Interviewer: The surface this binder covers is a stretch of helix and its neighbouring loops on VapC, an archaeal ribonuclease. The binder is an 86-residue miniprotein.

The target sequence is MRKKTGFSEMYLVDTSVWIDIFRETESGKNAMKKIAGKDRYACAVTIVEMSKWCHSNNFAAAQILPRVETSCSGILNSSRAGEFTAGKMWFEANKGIKKSGRQVGLIDCIIAATAGENDLTVLTKDKHFQRFTNIKKEII

The starting binder is SKEEIARRYIDRILEMAFSDEPVDAEEARDIVRELRAKGFSKSEIFLIMDKAQDEFFKSPSRTEESLQKFMTIMKLMKAQIRKEDQ

Backbone model:
Amino acid sequence: MRKKTGFSEMYLVDTSVWIDIFRETESGKNAMKKIAGKDRYACAVTIVEMSKWCHSNNFAAAQILPRVETSCSGILNSSRAGEFTAGKMWFEANKGIKKSGRQVGLIDCIIAATAGENDLTVLTKDKHFQRFTNIKKEII
Amino acid sequence: SKEEIARRYIDRILEMAFSDEPVDAEEARDIVRELRAKGFSKSEIFLIMDKAQDEFFKSPSRTEESLQKFMTIMKLMKAQIRKEDQ
């Protein structure tokens, strides 16, 4: 185990936050201040989401995706065990939610499971992450 | 001051990225070693790298070649930081 005292100093930054950072919204600027000088990661599935976002908005992915990579200490793939955990989270987070209610998506579950496995704090704009009780998170 | 030192090293990173010369891997590692010798923490070096990244990606001079050089410099610096953190 690392001897660092501040577990919230290591972040897994989700897609919505990356988008705000690149657009330099007020939320994105505040996120940059929060992670400044701190270790940070992105999940590999965020790269997929960012690529789709680039194409949907006519941005050149070749200009945007390297910025995510250079900003991070690493891009994390899910592990087999993390994928099993993500499936459990997906079921449990949506248990008792009406079909008409807002469902937690698979991608968020993969991000949450990856963060838990790597002892990272998820930095997100998505309040759905409140439903993941066994992971560290900061909702902005 | 640490701010003046940080500015010089940000400039040095950017000069390497925009240079016509291939990235000198030992020069990239030396940036980390020198900053640590000057009393910069891991966190303070990450902050220098964050500022260098912001300036690099906003630069009108950015090309595919300088991008590859910048990515190499950042990778080497991160690897050196991890090595010294052990």

How do the two meet?

Designer: Mainly through the binder's third and fourth helices. The third lies along the target loop from G37 to R40 and reaches target R67, while the fourth covers target P66 to C72. Every structure and effect here is a computed prediction, with no experiment to confirm it. Each step makes substitutions in the reference, the best binder so far.

Interviewer: What do M71F and D85S do to the starting design?

Designer: Predicted binding is reduced. Binder M71 rests against target P66, E69 and T70, while binder D85 has no steady partner. The variant cannot be placed on the target with confidence, so its contacts are unknown. A rigid ring may fit poorly where flexible methionine sits, but that is an inference.

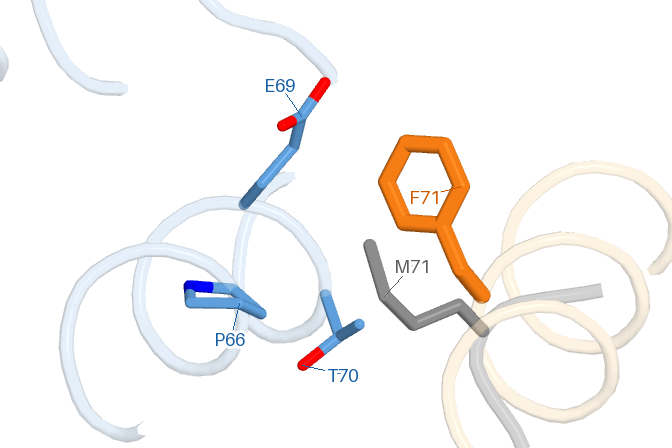
M71F beside target P66, E69 and T70, with the old side chain gray, the new one orange and target residues blue. Here and below, any dashes link polar atoms that lie close in one sampled model; a bond that most other predictions lack is treated as absent in the text.

Interviewer: And K58R with L67M?

Designer: They are predicted to be harmless. Binder K58's salt bridge to target E24 fades to a glancing contact with arginine. Methionine, nonpolar like leucine, still covers target P66, and binder M74 picks up target T70. The starting design remains the reference.

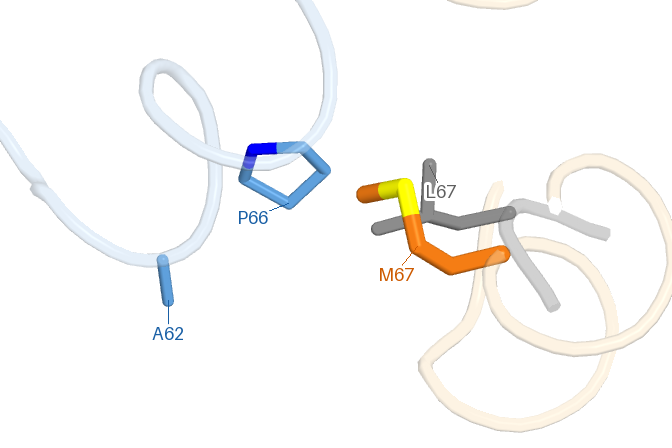
L67M near target A62 and P66.

Interviewer: What about K42R and Q53N?

Designer: Predicted binding is improved, and both enter the reference. Binder K42 only grazes target D39, whereas arginine, with its broad charged tip, forms a salt bridge. Binder Q53 hydrogen-bonds to target T70 and the backbone of target R67 and S71. The shorter asparagine gives up R67 but bonds to T70 and S71 and still packs against T70. The new bridge is a plausible cause, though either substitution could contribute.

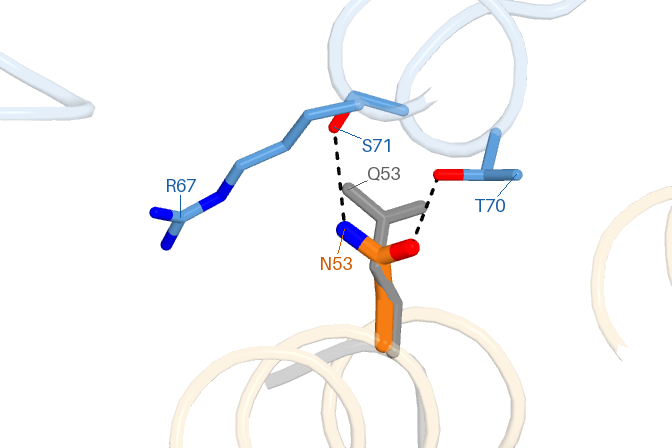
Q53N with target R67, T70 and S71.

Interviewer: How do R42M and L47P fare?

Designer: That pair is predicted to be harmful. Uncharged methionine forfeits the bridge to target D39. In the binder's third helix, L47 lies against target A36 and G37, and proline keeps only G37. Proline may also distort the helix, which would fit binder S43 losing its hydrogen bond to the target G37 backbone.

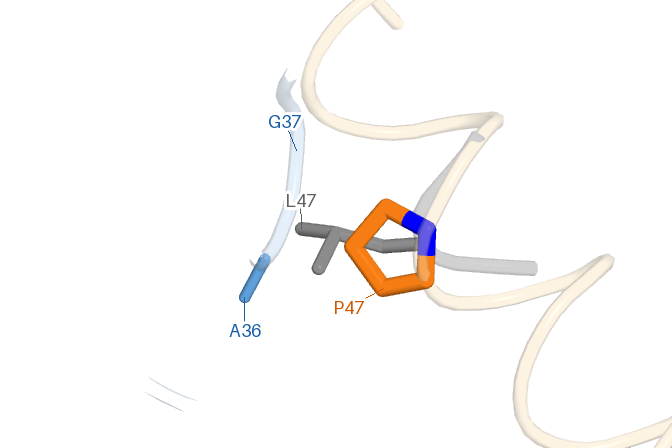
L47P beside target A36 and G37.

Interviewer: Suppose the substitutions are S43T and K78L.

Designer: Then predicted binding is reduced. Binder S43 hydrogen-bonds to the backbone of target G37, and binder K78 to that of target E69 and C72. Threonine merely touches G37, and leucine settles against target S73. Exposed backbone seems to favor a hydrogen-bonding partner over simple packing.

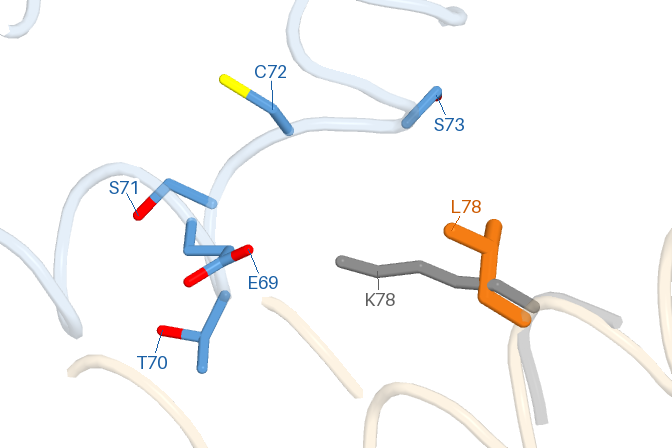
K78L along target E69 to S73.

Interviewer: What happens with K58Q and F70Q?

Designer: Predicted binding is sharply reduced. Binder F70 lays its ring on target T70, a contact glutamine does not keep, and binder N53 stops packing there too. The bridge from binder position 58 to target E24 also disappears. Uncovering T70 may be the larger cost, but the two effects are not separated.

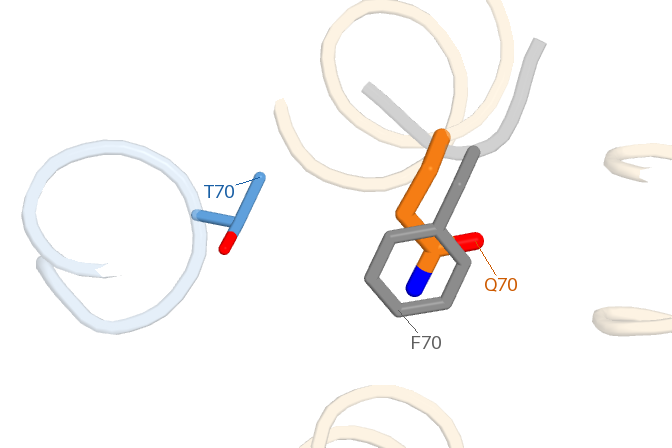
F70Q beside target T70.

Interviewer: Take R42H, K58L and M71S together.

Designer: They are predicted to be very harmful. Histidine and leucine lose the salt bridges to target D39 and E24. Small, polar serine leaves target P66, which binder M71 covers, and only brushes target T70. Binder R82 finds target D39 and Y41, apparently too little to offset losses spread across the interface.

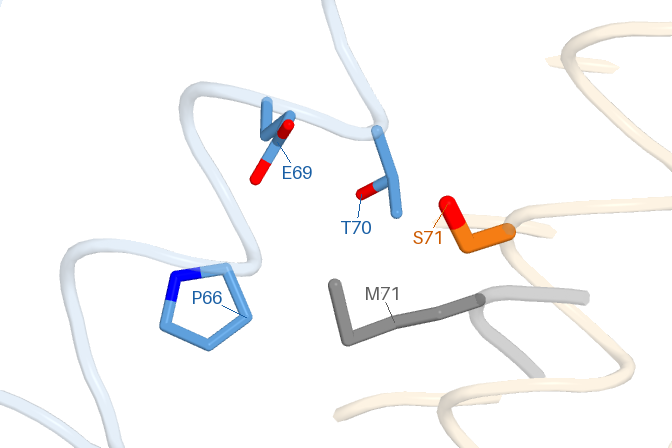
M71S near target P66, E69 and T70.

Interviewer: And N53K with F57D?

Designer: Predicted binding is greatly reduced, and no reliable bound arrangement emerges. In the reference, binder N53 bonds to target T70 and S71, and binder F57 leans on target R67. Aspartate might seem a natural partner for arginine, but it removes a broad packing surface, while lysine may be too long for asparagine's place.

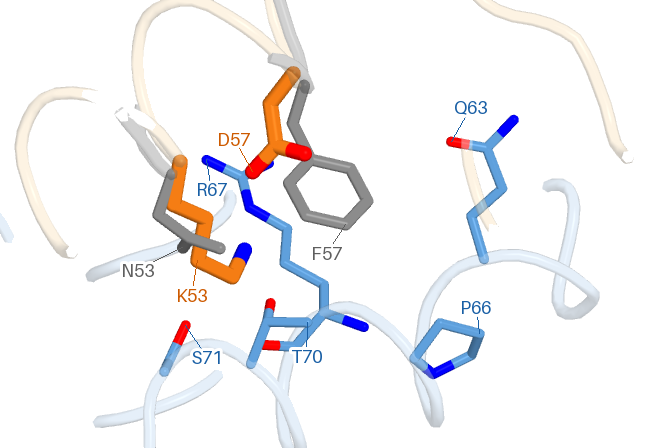
N53K and F57D laid onto the earlier design's pose, with target Q63, P66, R67, T70 and S71.

Interviewer: What comes of D54K and R62E?

Designer: The combination is predicted to be harmful. Binder D54 sits near the like-charged target E24, yet lysine makes only faint contact with E24 and with target R67, whose positive charge may repel it. In a binder loop, R62 hydrogen-bonds to target Q63, whereas glutamate just rests against it. Reversing these charges creates no new salt bridge.

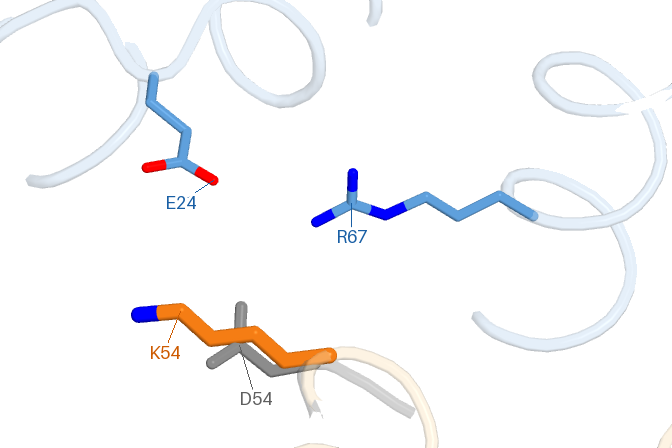
D54K with target E24 and R67.

Interviewer: How about R62Q and R82Q?

Designer: Predicted binding is unchanged, so the reference stays. Glutamine at binder position 62 preserves the hydrogen bond to target Q63, suggesting that a positive charge is unnecessary there. At binder position 82, the bond to the target S73 backbone goes without evident cost.

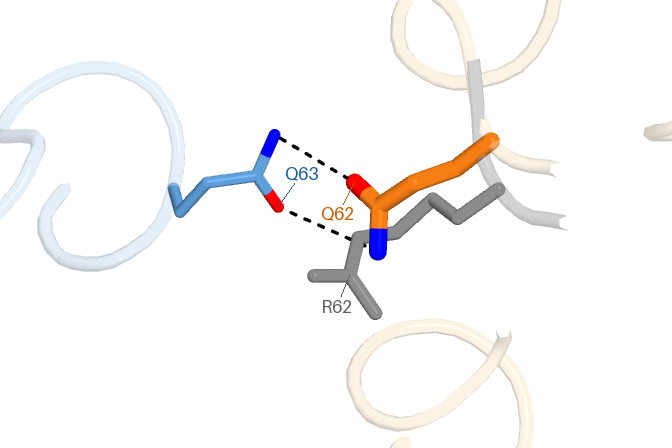
R62Q beside target Q63.

Interviewer: What follows from R42K, L67F and F70Y?

Designer: Predicted binding is reduced by a wide margin. Lysine keeps the charge but not the bridge to target D39. Binder L67 packs against target P66, while the bulkier phenylalanine leaves it and just skims target A62. Tyrosine still covers target T70, although binder N53 no longer packs there. The first two substitutions look the likelier culprits.

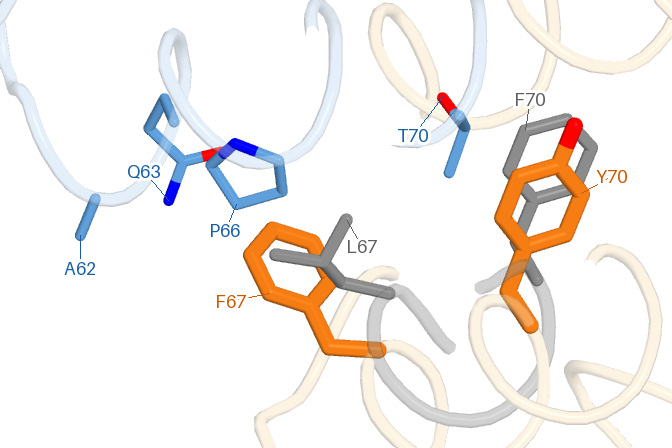
L67F and F70Y with target A62, Q63, P66 and T70.

Interviewer: And F57Y paired with K58T?

Designer: These are predicted to be harmful. Tyrosine retains the ring's contact with target R67 and adds a hydrogen bond to target T70, while threonine loses the bridge to target E24. An extra hydrogen bond does not guarantee a better prediction, and the contacts leave unclear which substitution is responsible.

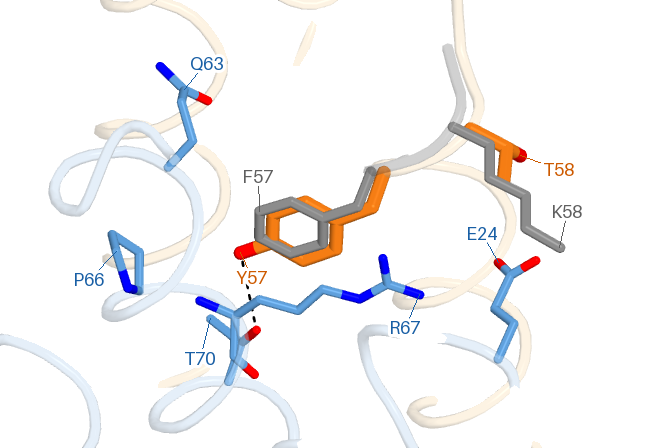
F57Y and K58T with target E24, Q63, P66, R67 and T70.

Interviewer: What do F70Y and M71T do?

Designer: They leave predicted binding unchanged and are not carried forward. Tyrosine covers target T70 as phenylalanine does, so either ring seems acceptable. Threonine trades methionine's packing on target P66 for light touches on target P66, E69 and T70, and binder D50 gains contact with target M32. Binder position 71 appears to have some latitude.

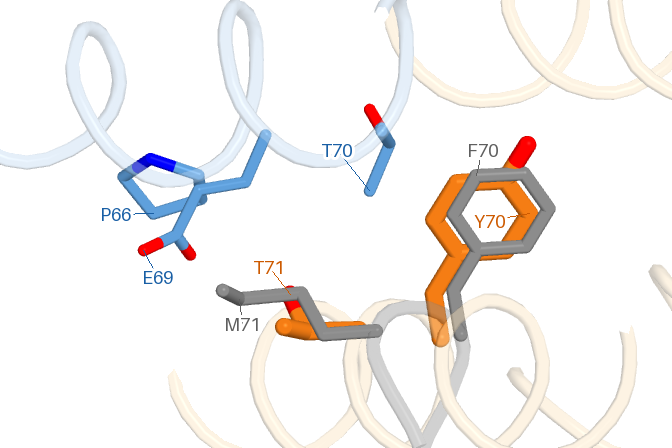
M71T and F70Y near target P66, E69 and T70.

Interviewer: Consider F46L and R62L.

Designer: They are predicted to be helpful, and this becomes the reference. Binder F46 lies over target G37, K38 and D39, and leucine keeps the first two. At binder position 62, packing against target Q63 replaces the hydrogen bond. Leucine may fit the target loop more comfortably than a ring, but the contacts do not clearly explain the gain.

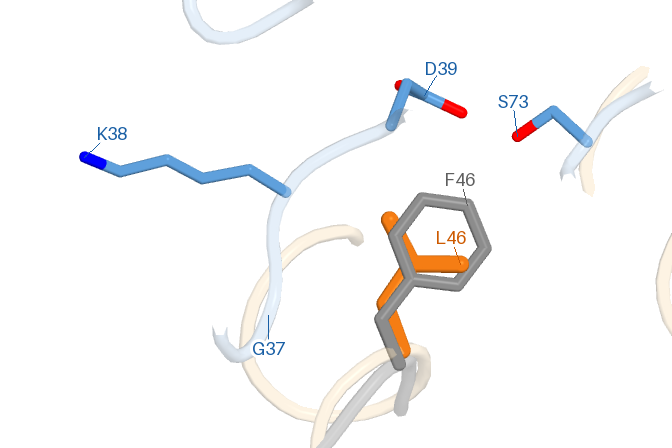
F46L with target G37, K38, D39 and S73.

Interviewer: What about M74F, L76I and K78H?

Designer: Predicted binding is unchanged, and the reference stands. Phenylalanine takes over methionine's contact with target T70, and binder position 76 has no steady partner either way. Histidine drops lysine's bond to the target E69 backbone, keeps the one to target C72, and packs against target C72 and S73. Binder N53 and L62 lose some packing, so gains and losses may cancel.

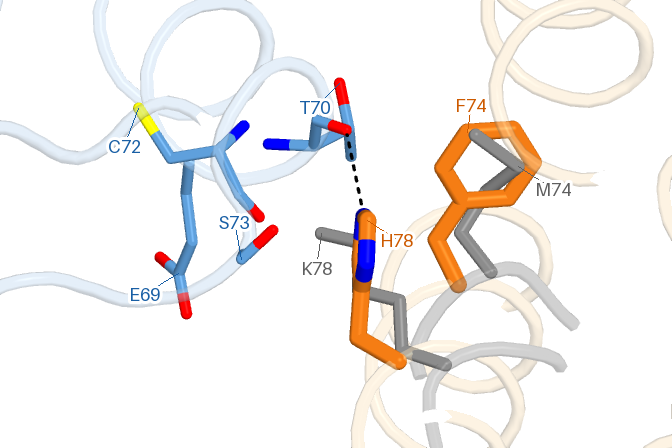
K78H and M74F with target E69, T70, C72 and S73.

Interviewer: And K78H with E84M?

Designer: This pair is predicted to be harmless and is not kept. Histidine bonds to the backbone of target T70 and C72 and lies against target C72 and S73, so unlike leucine it both packs and hydrogen-bonds. Binder position 84 stays out of steady contact. Binder K58 loses its bridge to target E24, hinting that the bridge is dispensable.

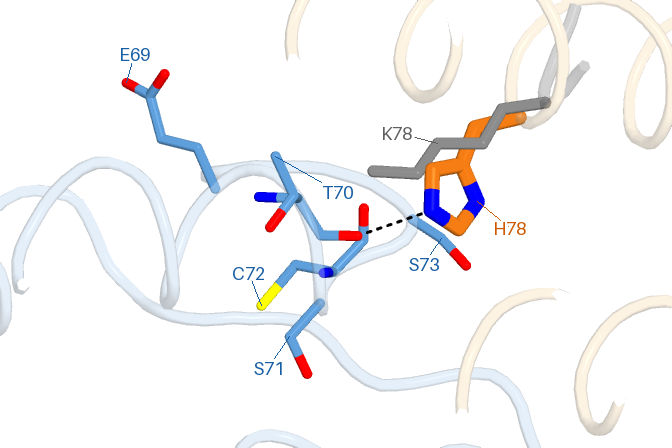
K78H along target E69 to S73.

Interviewer: How do L46V and F57M turn out?

Designer: Predicted binding is strongly reduced. The shorter valine holds target G37 but lets go of target K38. Methionine touches target R67 and T70, yet lacks the flat face that phenylalanine offers arginine. Binder L62 also leaves target Q63. Reach at one position and shape at the other could both matter.

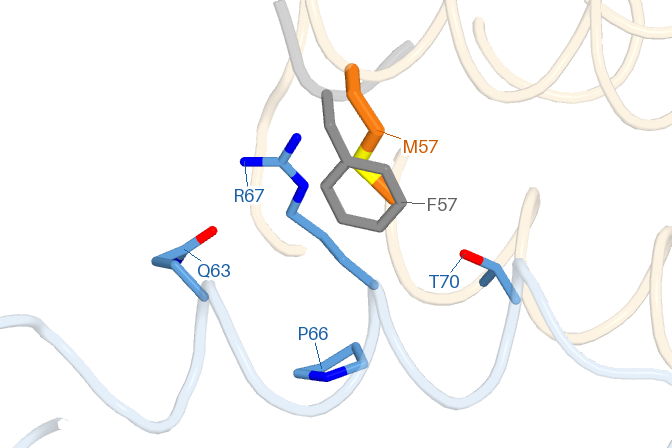
F57M with target Q63, P66, R67 and T70.

Interviewer: What is the effect of D54N and K58R?

Designer: Predicted binding is unchanged, as is the reference. Binder D54 here forms a salt bridge with target R67 while lying near target E24. Neutral asparagine removes both the attraction and the repulsion, which may balance out. Arginine maintains lysine's bridge to E24.

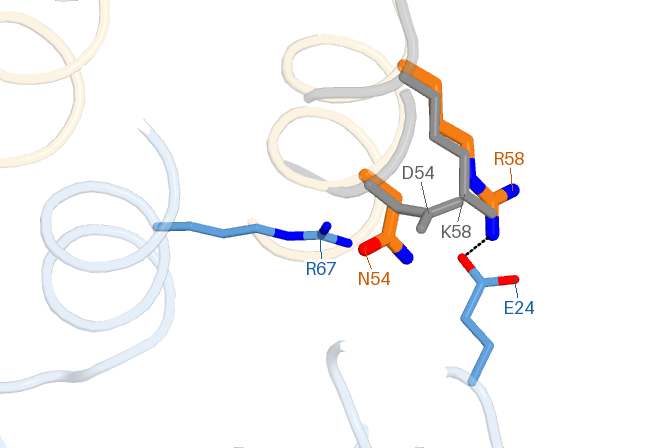
D54N and K58R with target E24 and R67.

Interviewer: And K58G, E64P and K78H?

Designer: Predicted binding is improved, and all three join the reference. Glycine abandons target E24, and binder position 64 has no steady target contact before or after. Histidine again bonds to the target T70 and C72 backbone and packs against target C72 and S73. Binder R42, L46 and M71 gain contacts with target F7, D39 and E69 respectively, while binder L62 leaves target Q63. The other steps containing K78H are neutral, so glycine and proline may help by reshaping the turn between the binder's helices, though no variant isolates that.

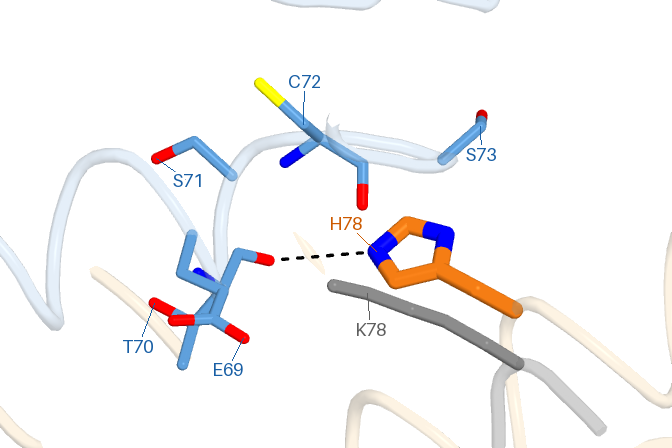
K78H with target E69, T70, S71, C72 and S73.

Interviewer: Which design comes out best overall?

Designer: That one, carrying K42R, F46L, Q53N, K58G, R62L, E64P and K78H. Its predicted binding is greatly improved over the start, and its modelled interface is confident.

Its sequence is SKEEIARRYIDRILEMAFSDEPVDAEEARDIVRELRAKGFSRSEILLIMDKANDEFFGSPSLTPESLQKFMTIMKLMHAQIRKEDQ

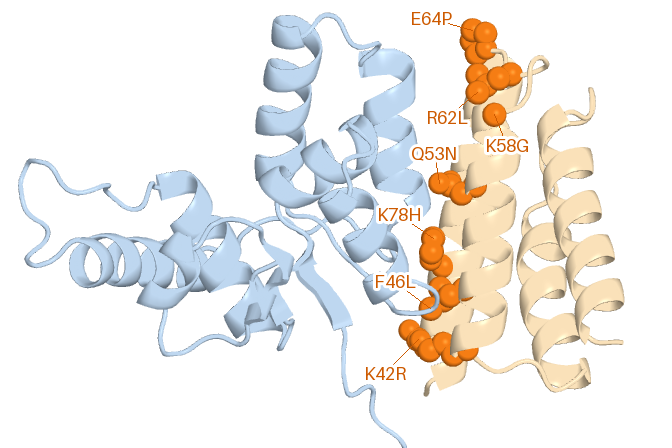
The final complex, with the target pale blue, the binder pale orange and side chains that differ from the start as orange spheres.

Interviewer: So what does this target want from a binder?

Designer: Along the target loop, the predictions favor arginine at binder position 42 to pair with target D39, serine at 43 for the target G37 backbone, and leucines at 46 and 47 for packing. Binder D50 pairs with target R40, though no step tests it.

On the target helix, they favor asparagine at binder position 53 for target T70 and S71, phenylalanine at 57 against target R67, leucine or methionine at 67 on target P66, and an aromatic ring at 70 over target T70. Methionine suits binder position 71, with threonine tolerated, and 78 favors a backbone hydrogen-bond donor such as histidine or lysine. The bridge to target E24 appears optional.

They disfavor proline at binder position 47, valine at 46, bulky rings at 67 or 71, lysine at 53 or 54, and loss of the ring at 57 or 70. Since the substitutions all come in groups, these preferences remain inferences about predicted binding.